Student: The target is the putative regulatory protein DCG85_01220 from Eubacteriales: MSFLLHIGFNNFVNKDKIISILTPDSAPVKRMIASARESGKIIDATLGRKTKSVIVCENDSIVLAALTPETIAQRAEEMENG

The starting antibody Fv, with heavy (HC) and light (LC) chains each numbered sequentially, is: VH: QVQLVESGGGVVQPGGSLRLSCAASGFTDDDYAMHWVRQVPGKGLEWVAIILWEENRKYYADSVQGRFTISRDNSKKTLFLRMNSLRAEDTAVYYCAKTKRDLIPFEYWGQGTLVTVSS VL: DIQMTQSPSTLSASVGDRVTITCRASQGVEDDLAWYQQKPGKAPKLLIYKASNLLSGVPSRFSGSGSGTEFTLTITSLQPEDFATYYCQQDLDEYTFGQGTKVEIK

Predicted starting complex, target first:
């Protein structure tokens, strides 16, 4: 059973450890990112591309991805169905 | 005006090594990514590798992982590709490419340099 | 890996024709799709990025549309300089090119 969710460029996250998948556009999310950056909790998986998703993990890590939350959720759904 | 000029191509035997260079000029911005993209004669295009502004952030296509090393010298605006354990299927025209920040993929390309792997 | 398939592989057309080239992705690529033109002996030239944005300096007769898995490049009035090979390319997850569409003079 695969629990690793592909989030682009051969980066993976443990699907079972994701708390939320957010867009980066709102003020509360932007403050969350800034706080996580100051505390060294940012994991940048964008390869220098525009951030489209902010993945909040159980270990307080924030993973930045260049896929939309909808694309990530669709990939996660496909793992359960297939 | 942005210019990219590749050099270092040539003929090499299978299993051999070659080092490509790309001299970039005509811009003052930093925080940009550089790529190698290759085109097999008579066939399509294949992305090979990317290196981000931070020289330790680099990624490779599966076809070259473990054999090729991308590197850059930011002070000289020079991009490199060291190719080891070369195979016949590595024969191609190799282009360097520069992306403008996160919105435009391969906006700038060099003229290409030909690598031929044959015995 | 996301595979990109172009249709047709070769297209014969006359100056003034409307030309449509399609590109299909094996998985959704959102709108992260680019179109390039390549003439023999030359590097590819970027025409369109993010599915529909025309790069500055590219003639307005070129346009792109689509999202997800289906994309089109349209040339509304083919000119002599437009006979070339066209490639689509996704940049959502790595970088994958279509096999190309050669536009030839009829």
């Amino acid at each position: 059973m695969s629990f690793l969710l592909h989030i682009g460029f051969n980066n993976f996250v443990n699907k079972d450890k994701i708390i939320s998948i957010l867009t980066p556009d709102s003020a509360p999310v932007k403050r969350m990112i800034a706080s996580a950056r100051e505390s060294g909790k940012i994991i940048d998986a964008t390869l220098g591309r525009k951030t489209k998703s902010v993945i909040v993990c159980e270990n307080d890590s924030i993973v930045l991805a260049a896929l939309t939350p909808e694309t990530i959720a669709q990939r996660a759904e496909e793992m359960e169905n297939g | 005006q942005v210019q990219l000029v590749e050099s270092g191509g040539g003929v090499v035997q299978p299993g051999g090594s070659l080092r490509l260079s790309c001299a970039a000029s005509g811009f003052t911005d930093d925080d940009y990514a550089m790529h190698w993209v290759r085109q097999v004669p008579g066939k399509g295009l294949e992305w090979v590798a990317i290196i981000l502004w931070e020289e330790n952030r680099k990624y490779y296509a599966d076809s070259v992982q473990g054999r090729f090393t991308i590197s850059r010298d930011n002070s000289k605006k020079t991009l490199f590709l060291r190719m080891n354990s070369l195979r016949a299927e590595d024969t191609a025209v190799y282009y360097c490419a520069k992306t403008k920040r996160d919105l435009i993929p391969f906006e700038y390309w060099g003229q290409g340099t030909l690598v031929t792997v044959s015995s | 890996d996301i595979q990109m398939t172009q249709s047709p592989s070769t297209l014969s057309a006359s100056v003034g024709d409307r030309v449509t080239i399609t590109c299909r992705a094996s998985q959704g690529v959102e709108d992260d799709l680019a179109w390039y033109q390549q003439k023999p002996g030359k590097a590819p030239k970027l025409l369109i990025y993010k599915a529909s944005n025309l790069l500055s300096g590219v003639p307005s007769r070129f346009s792109g549309s689509g999202s997800g898995t289906e994309f089109t490049l349209t040339i509304t009035s083919l000119q002599p300089e437009d006979f070339a090979t066209y490639y689509c390319q996704q940049d959502l997850d790595e970088y994958t090119f279509g096999q190309g569409t050669k536009v030839e003079i009829k």

Tutor: All structures and outcomes here are computed predictions, with no laboratory measurement behind them.

Student: What happens with HC R57K plus LC D32K, L92R and Y95H?

Tutor: The variant is predicted to bind far worse. Originally, HC R57 pairs with target D44, LC D32 forms salt bridges with target R49 and K52, and LC L92 and Y95 rest against target L67 and F9, respectively. No reliable pose emerges afterwards. Lysine facing two basic residues probably causes repulsion, though no single change is isolated.

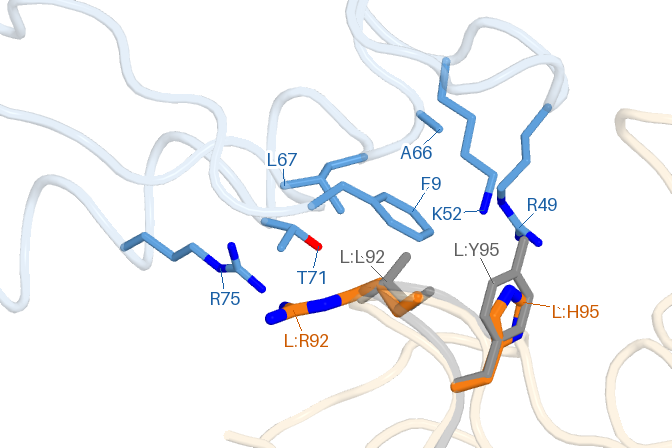
LC L92R and Y95H are overlaid on the earlier pose near target F9 and L67, with old side chains gray, new ones orange and target residues blue. Throughout, dashed lines are the polar contacts of just the one model drawn; the discussion ignores those that don't recur across predictions.

Student: How about HC I50L and D102G with LC L92F?

Tutor: Predicted affinity decreases sharply. HC I50 only grazes target L47, but HC D102 in CDR-H3 lies against target R49 and K50, and LC L92 meets target L67. Glycine removes an acidic side chain and phenylalanine may crowd its site, but the variant's placement is too uncertain to tell.

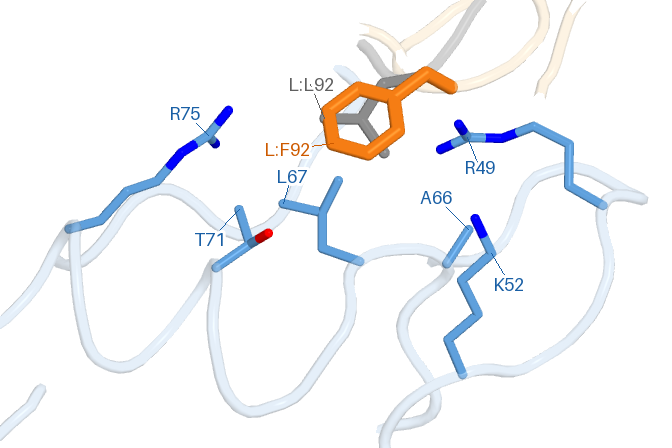
LC L92F is shown with target R49, K52 and L67.

Student: And LC E94F alone?

Tutor: The modelled interface improves, and this becomes the working design. In CDR-L3, glutamate touches target F9, whereas phenylalanine reaches both F9 and L47. Covering this hydrophobic patch apparently outweighs losing the links from HC R57 to target D44 and from LC D93 to target H6 and R75.

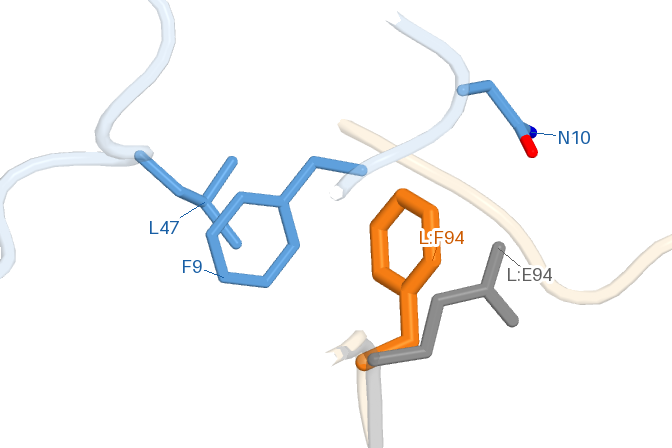
LC E94F appears beside target F9, N10 and L47.

Student: What does HC Y59W do?

Tutor: It is predicted to be harmless, but brings no gain, so tyrosine stays. Either ring at this CDR-H2 position leans on target L47, and the larger one finds no new partner.

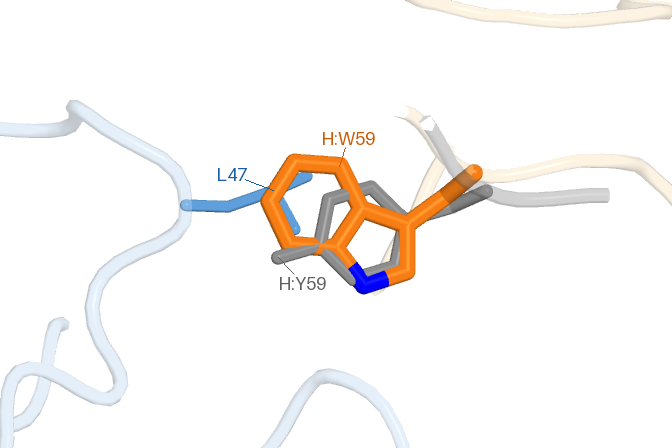
HC Y59W is shown with target L47.

Student: The next step combines HC Y59K and R101G with LC E30R and D91R. How does it fare?

Tutor: The modelled interface deteriorates badly, leaving no dependable pose. In the working design, LC E30 in CDR-L1 pairs with target K52 and hydrogen-bonds to target T68 and T71, while LC D91 pairs with target R49. Reversing both charges plausibly repels this basic surface. HC Y59's contact with target L47 and HC R101's faint one with target G48 may also suffer.

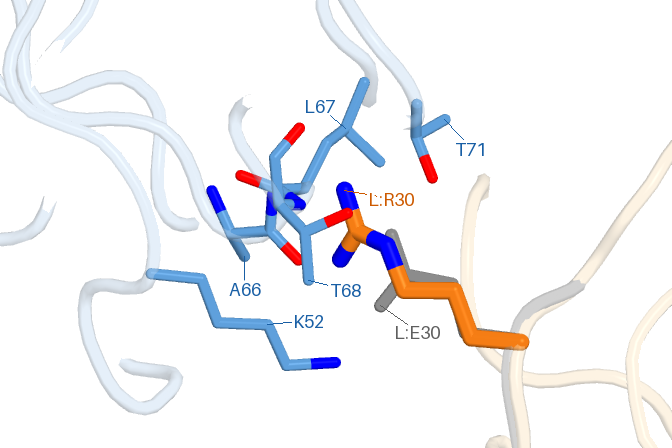
LC E30R is overlaid on the earlier pose near target K52, T68 and T71.

Student: What about LC D91R by itself?

Tutor: It is predicted to bind worse. The backbone hydrogen bond to target R49 survives, but the salt bridge gives way to neighbouring positive charges, and LC D32 loses its bridge to target K52. New contacts from HC W53 to target G48 and HC D102 to target R49 apparently cannot compensate.

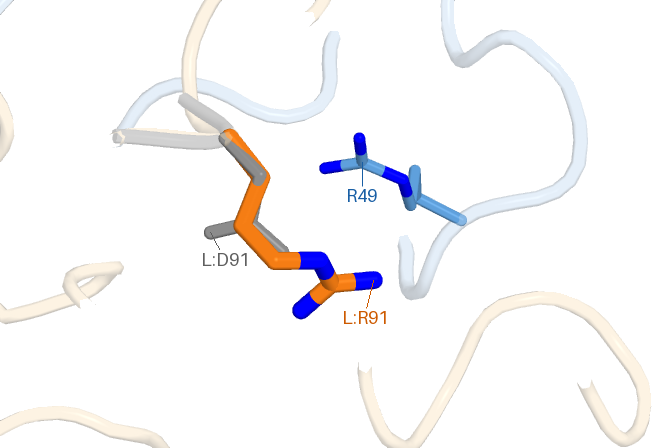
LC D91R appears beside target R49.

Student: Suppose HC L52F comes with LC E30L, D91F and L92N?

Tutor: That set is predicted to be very harmful, and its docking is unresolved. Nonpolar replacements cannot keep the salt bridges from LC E30 and D91 to target K52 and R49, while asparagine seems less suited than leucine to target L67. HC L52 only brushes target L47 beforehand. Their separate costs are unknown.

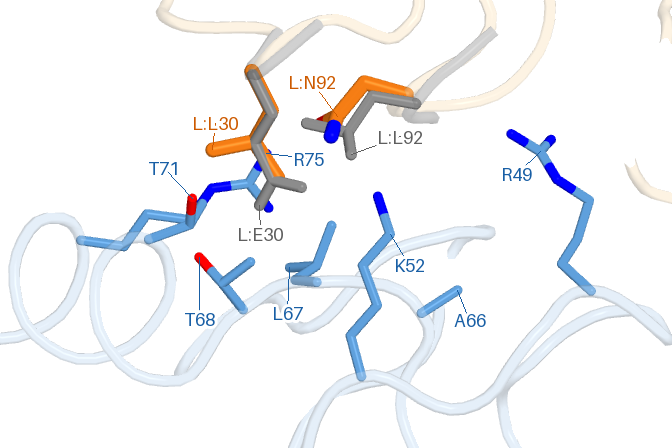
LC E30L and L92N are overlaid on the earlier pose near target K52, L67 and T68.

Student: And HC Y59H and I104R with LC Y95I?

Tutor: Predicted affinity decreases. HC H59 still meets target L47, and neither residue at HC 104 has a steady partner. LC I95 loses tyrosine's light touch on target L47 and R49, while HC I50 settles against that leucine. These small shifts do not clearly explain the decline.

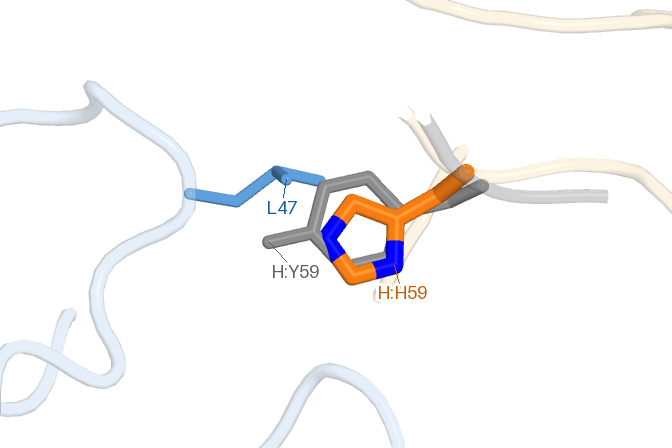
HC Y59H is shown with target L47.

Student: What follows from LC F94L?

Tutor: The modelled interface deteriorates greatly, so phenylalanine stays. Leucine keeps target F9 but loses target L47, suggesting it spans the patch less well. The loss is surprisingly large, given that HC I50 picks up target L47 and LC D93 regains its bridge to target R75.

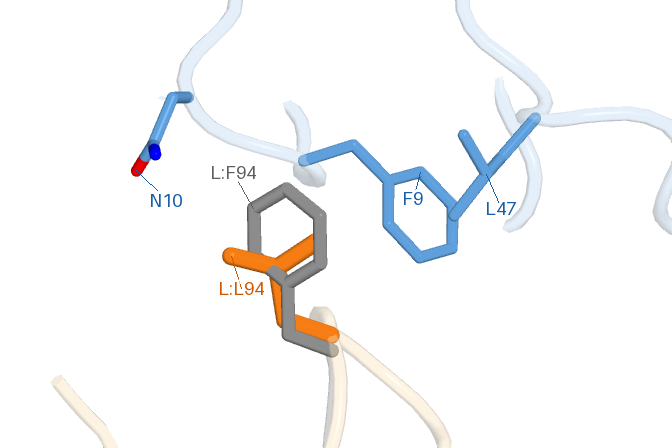
LC F94L appears with target F9, N10 and L47.

Student: What if LC F94D accompanies HC R101K and I104N?

Tutor: Predicted affinity is about unchanged, and the working design stands. LC D94 scarcely reaches target F9, and HC K101 loses a faint contact with target G48. However, HC N104 now meets target R49, HC I50 meets target L47, and LC D93 touches target H6 and bonds to target F9 backbone to backbone. These gains may offset the missing ring, which is evidently dispensable in this combination.

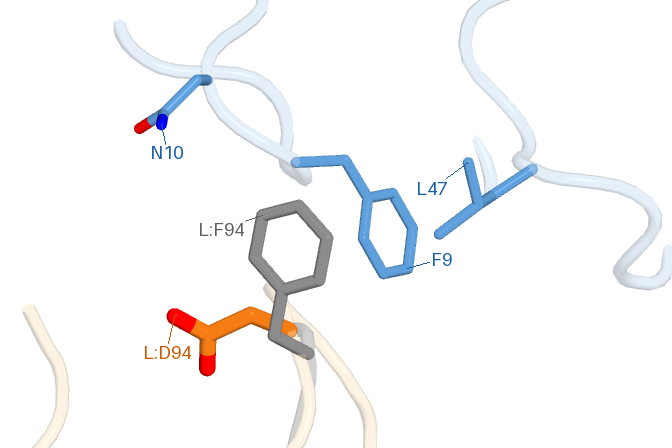
LC F94D is shown near target F9, N10 and L47.

Student: How do HC T99E and I104Y fare with LC D32E?

Tutor: Together they are predicted to be helpful, and all three carry forward. LC E32 keeps the bridges to target R49 and K52, while LC K50 no longer sits close to the like-charged target K52. HC E99 just reaches target R49, where threonine has no steady contact, and HC 104 still lacks a partner. Better charge matching is a plausible reason.

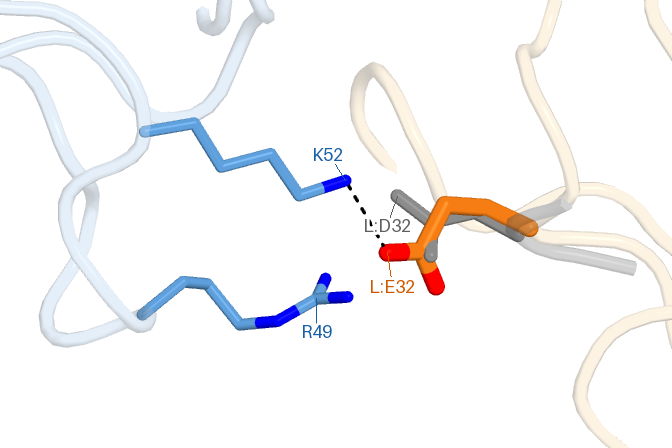
LC D32E appears with target R49 and K52.

Student: Next come HC A33D, E54K and N56G with LC L55Q. What is the result?

Tutor: Predicted affinity increases, and all four join the working design. Unlike alanine, HC D33 in CDR-H1 forms a salt bridge with target R49, although LC D91 gives up its bridge and backbone hydrogen bond to that arginine. HC R101 also settles against target G48. The other three positions have no steady contact before or after, so HC A33D is the likeliest contributor, though it is never tested alone.

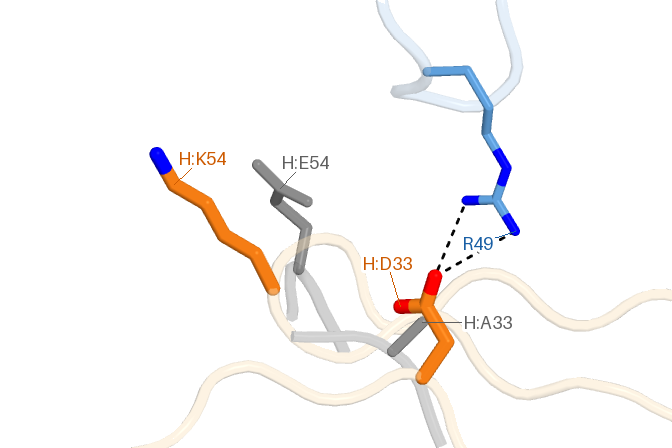
HC A33D and E54K are shown with target R49.

Student: What about HC D102K and Y104N with LC F94L?

Tutor: This variant is predicted to bind much worse. HC D102 lies against target R49 and K50 and hydrogen-bonds to the latter's backbone, whereas lysine merely skims target G48. HC R101 loses its hold on that glycine, and LC K50 again approaches target K52. HC N104 gains target R49, and LC L94 keeps target F9, now joined by HC Y59 and LC Y95. Since LC F94L is already predicted to be harmful alone, the charge reversal may be only part of the cause.

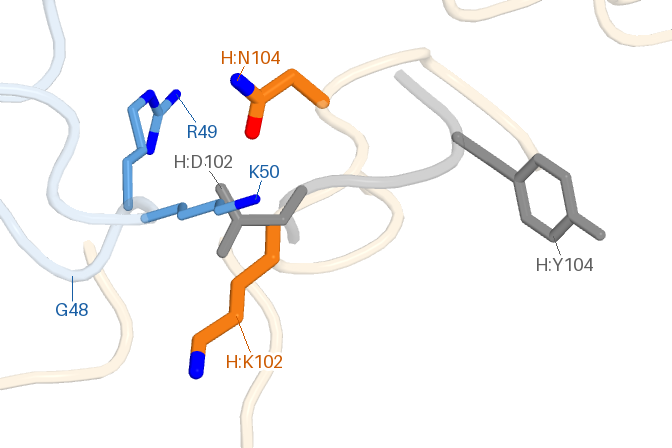
HC D102K and Y104N appear near target G48, R49 and K50.

Student: And HC E55G and E99Y with LC G28D?

Tutor: Predicted affinity decreases steeply. In the working design, HC E99 now forms a salt bridge with target R49. Tyrosine offers packing and a hydrogen bond but no charge, and HC D33 loses its bridge too. LC D91 recovers its backbone bond there, but LC K50 nears target K52. HC 55 and LC 28 make marginal contacts at most, so weaker charge pairing seems the likely explanation.

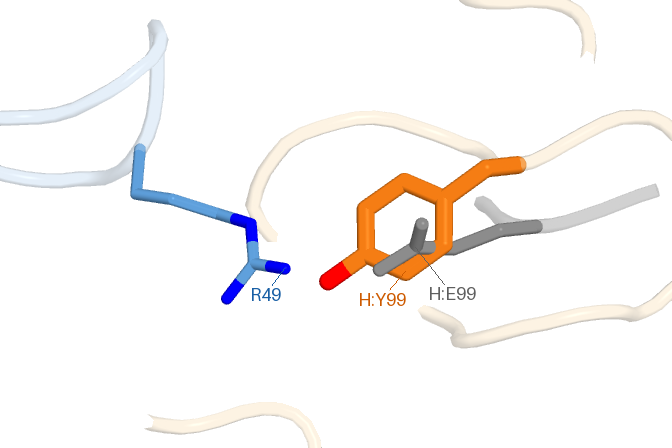
HC E99Y is shown beside target R49.

Student: How does a step with HC I50Q and R101Q plus LC E30K and D93W turn out?

Tutor: The modelled interface deteriorates severely, with no trustworthy pose. Lysine would face target K52 where LC E30 forms a bridge. Tryptophan may fit poorly where LC D93 lies against target G8, bonds to the target F9 backbone and pairs with target R75. HC R101's bond to the target G48 backbone is also at risk, while HC I50 has little contact to lose.

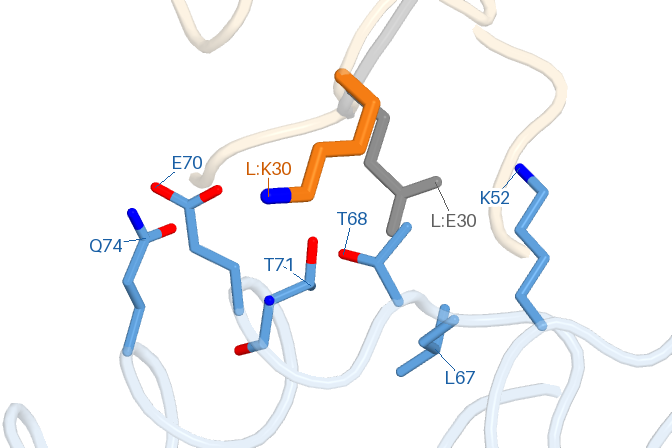
LC E30K is overlaid on the earlier pose near target K52, T68 and T71.

Student: What happens with HC L52I plus LC D93S and Y95I?

Tutor: They are predicted to be strongly harmful, and the variant cannot be placed reliably. Serine lacks the charge that pairs LC D93 with target R75, and isoleucine lacks the hydroxyl of LC Y95, which hydrogen-bonds to target R49. Those losses probably matter more than changing HC L52, which only grazes target L47 and R49.

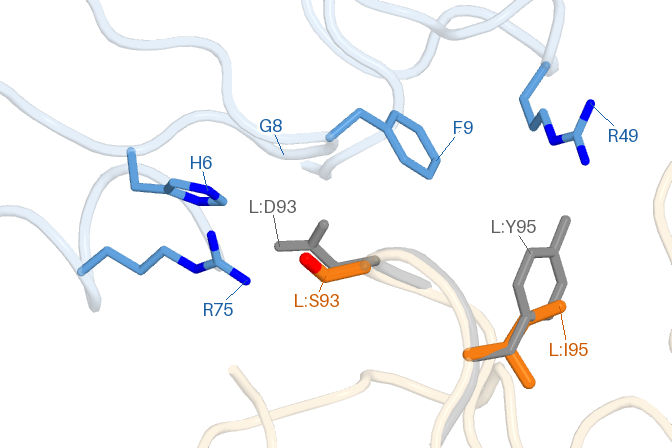
LC D93S and Y95I are overlaid on the earlier pose near target F9, R49 and R75.

Student: Which design comes out best overall?

Tutor: The one carrying HC A33D, E54K, N56G, T99E and I104Y with LC D32E, L55Q and E94F. It is predicted to bind far better than the start, with a confidently modelled interface. Its sequence is: VH: QVQLVESGGGVVQPGGSLRLSCAASGFTDDDYDMHWVRQVPGKGLEWVAIILWKEGRKYYADSVQGRFTISRDNSKKTLFLRMNSLRAEDTAVYYCAKEKRDLYPFEYWGQGTLVTVSS VL: DIQMTQSPSTLSASVGDRVTITCRASQGVEDELAWYQQKPGKAPKLLIYKASNLQSGVPSRFSGSGSGTEFTLTITSLQPEDFATYYCQQDLDFYTFGQGTKVEIK

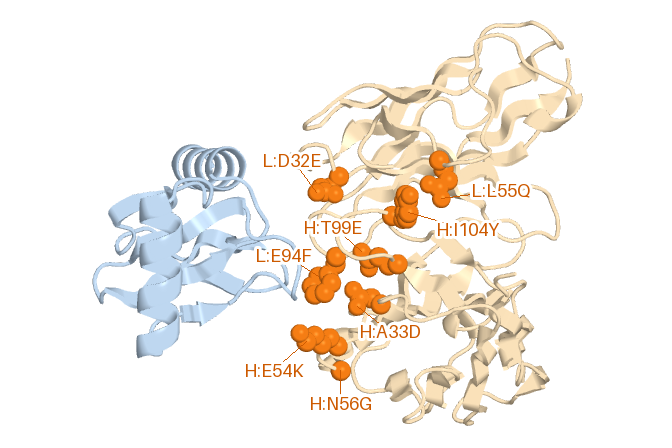
The final complex shows the target in pale blue and the binder in pale orange, with side chains that differ from the start as orange spheres.

Student: So what does this target want from a binder?

Tutor: The predictions favor acidic side chains facing its basic residues: HC D33 and E99 at target R49, LC E30 and E32 at target K52, LC D93 at target R75, and HC D102 beside target R49 and K50. Hydrogen bonds complete this network, from LC E30 to target T68 and T71, LC Q27 to target R75, LC Y95 to target R49, and HC R101 to the target G48 backbone.

They also favor hydrophobic cover: phenylalanine at LC 94 for target F9, leucine at LC 92 for target L67, and tyrosine or tryptophan at HC 59 for target L47.

The clearest things to avoid are arginine at LC 91 and leucine at LC 94, each predicted to be harmful alone. Making the interface acids basic or neutral is generally disfavored too, with LC 94 the exception, though that evidence comes mostly from combined changes.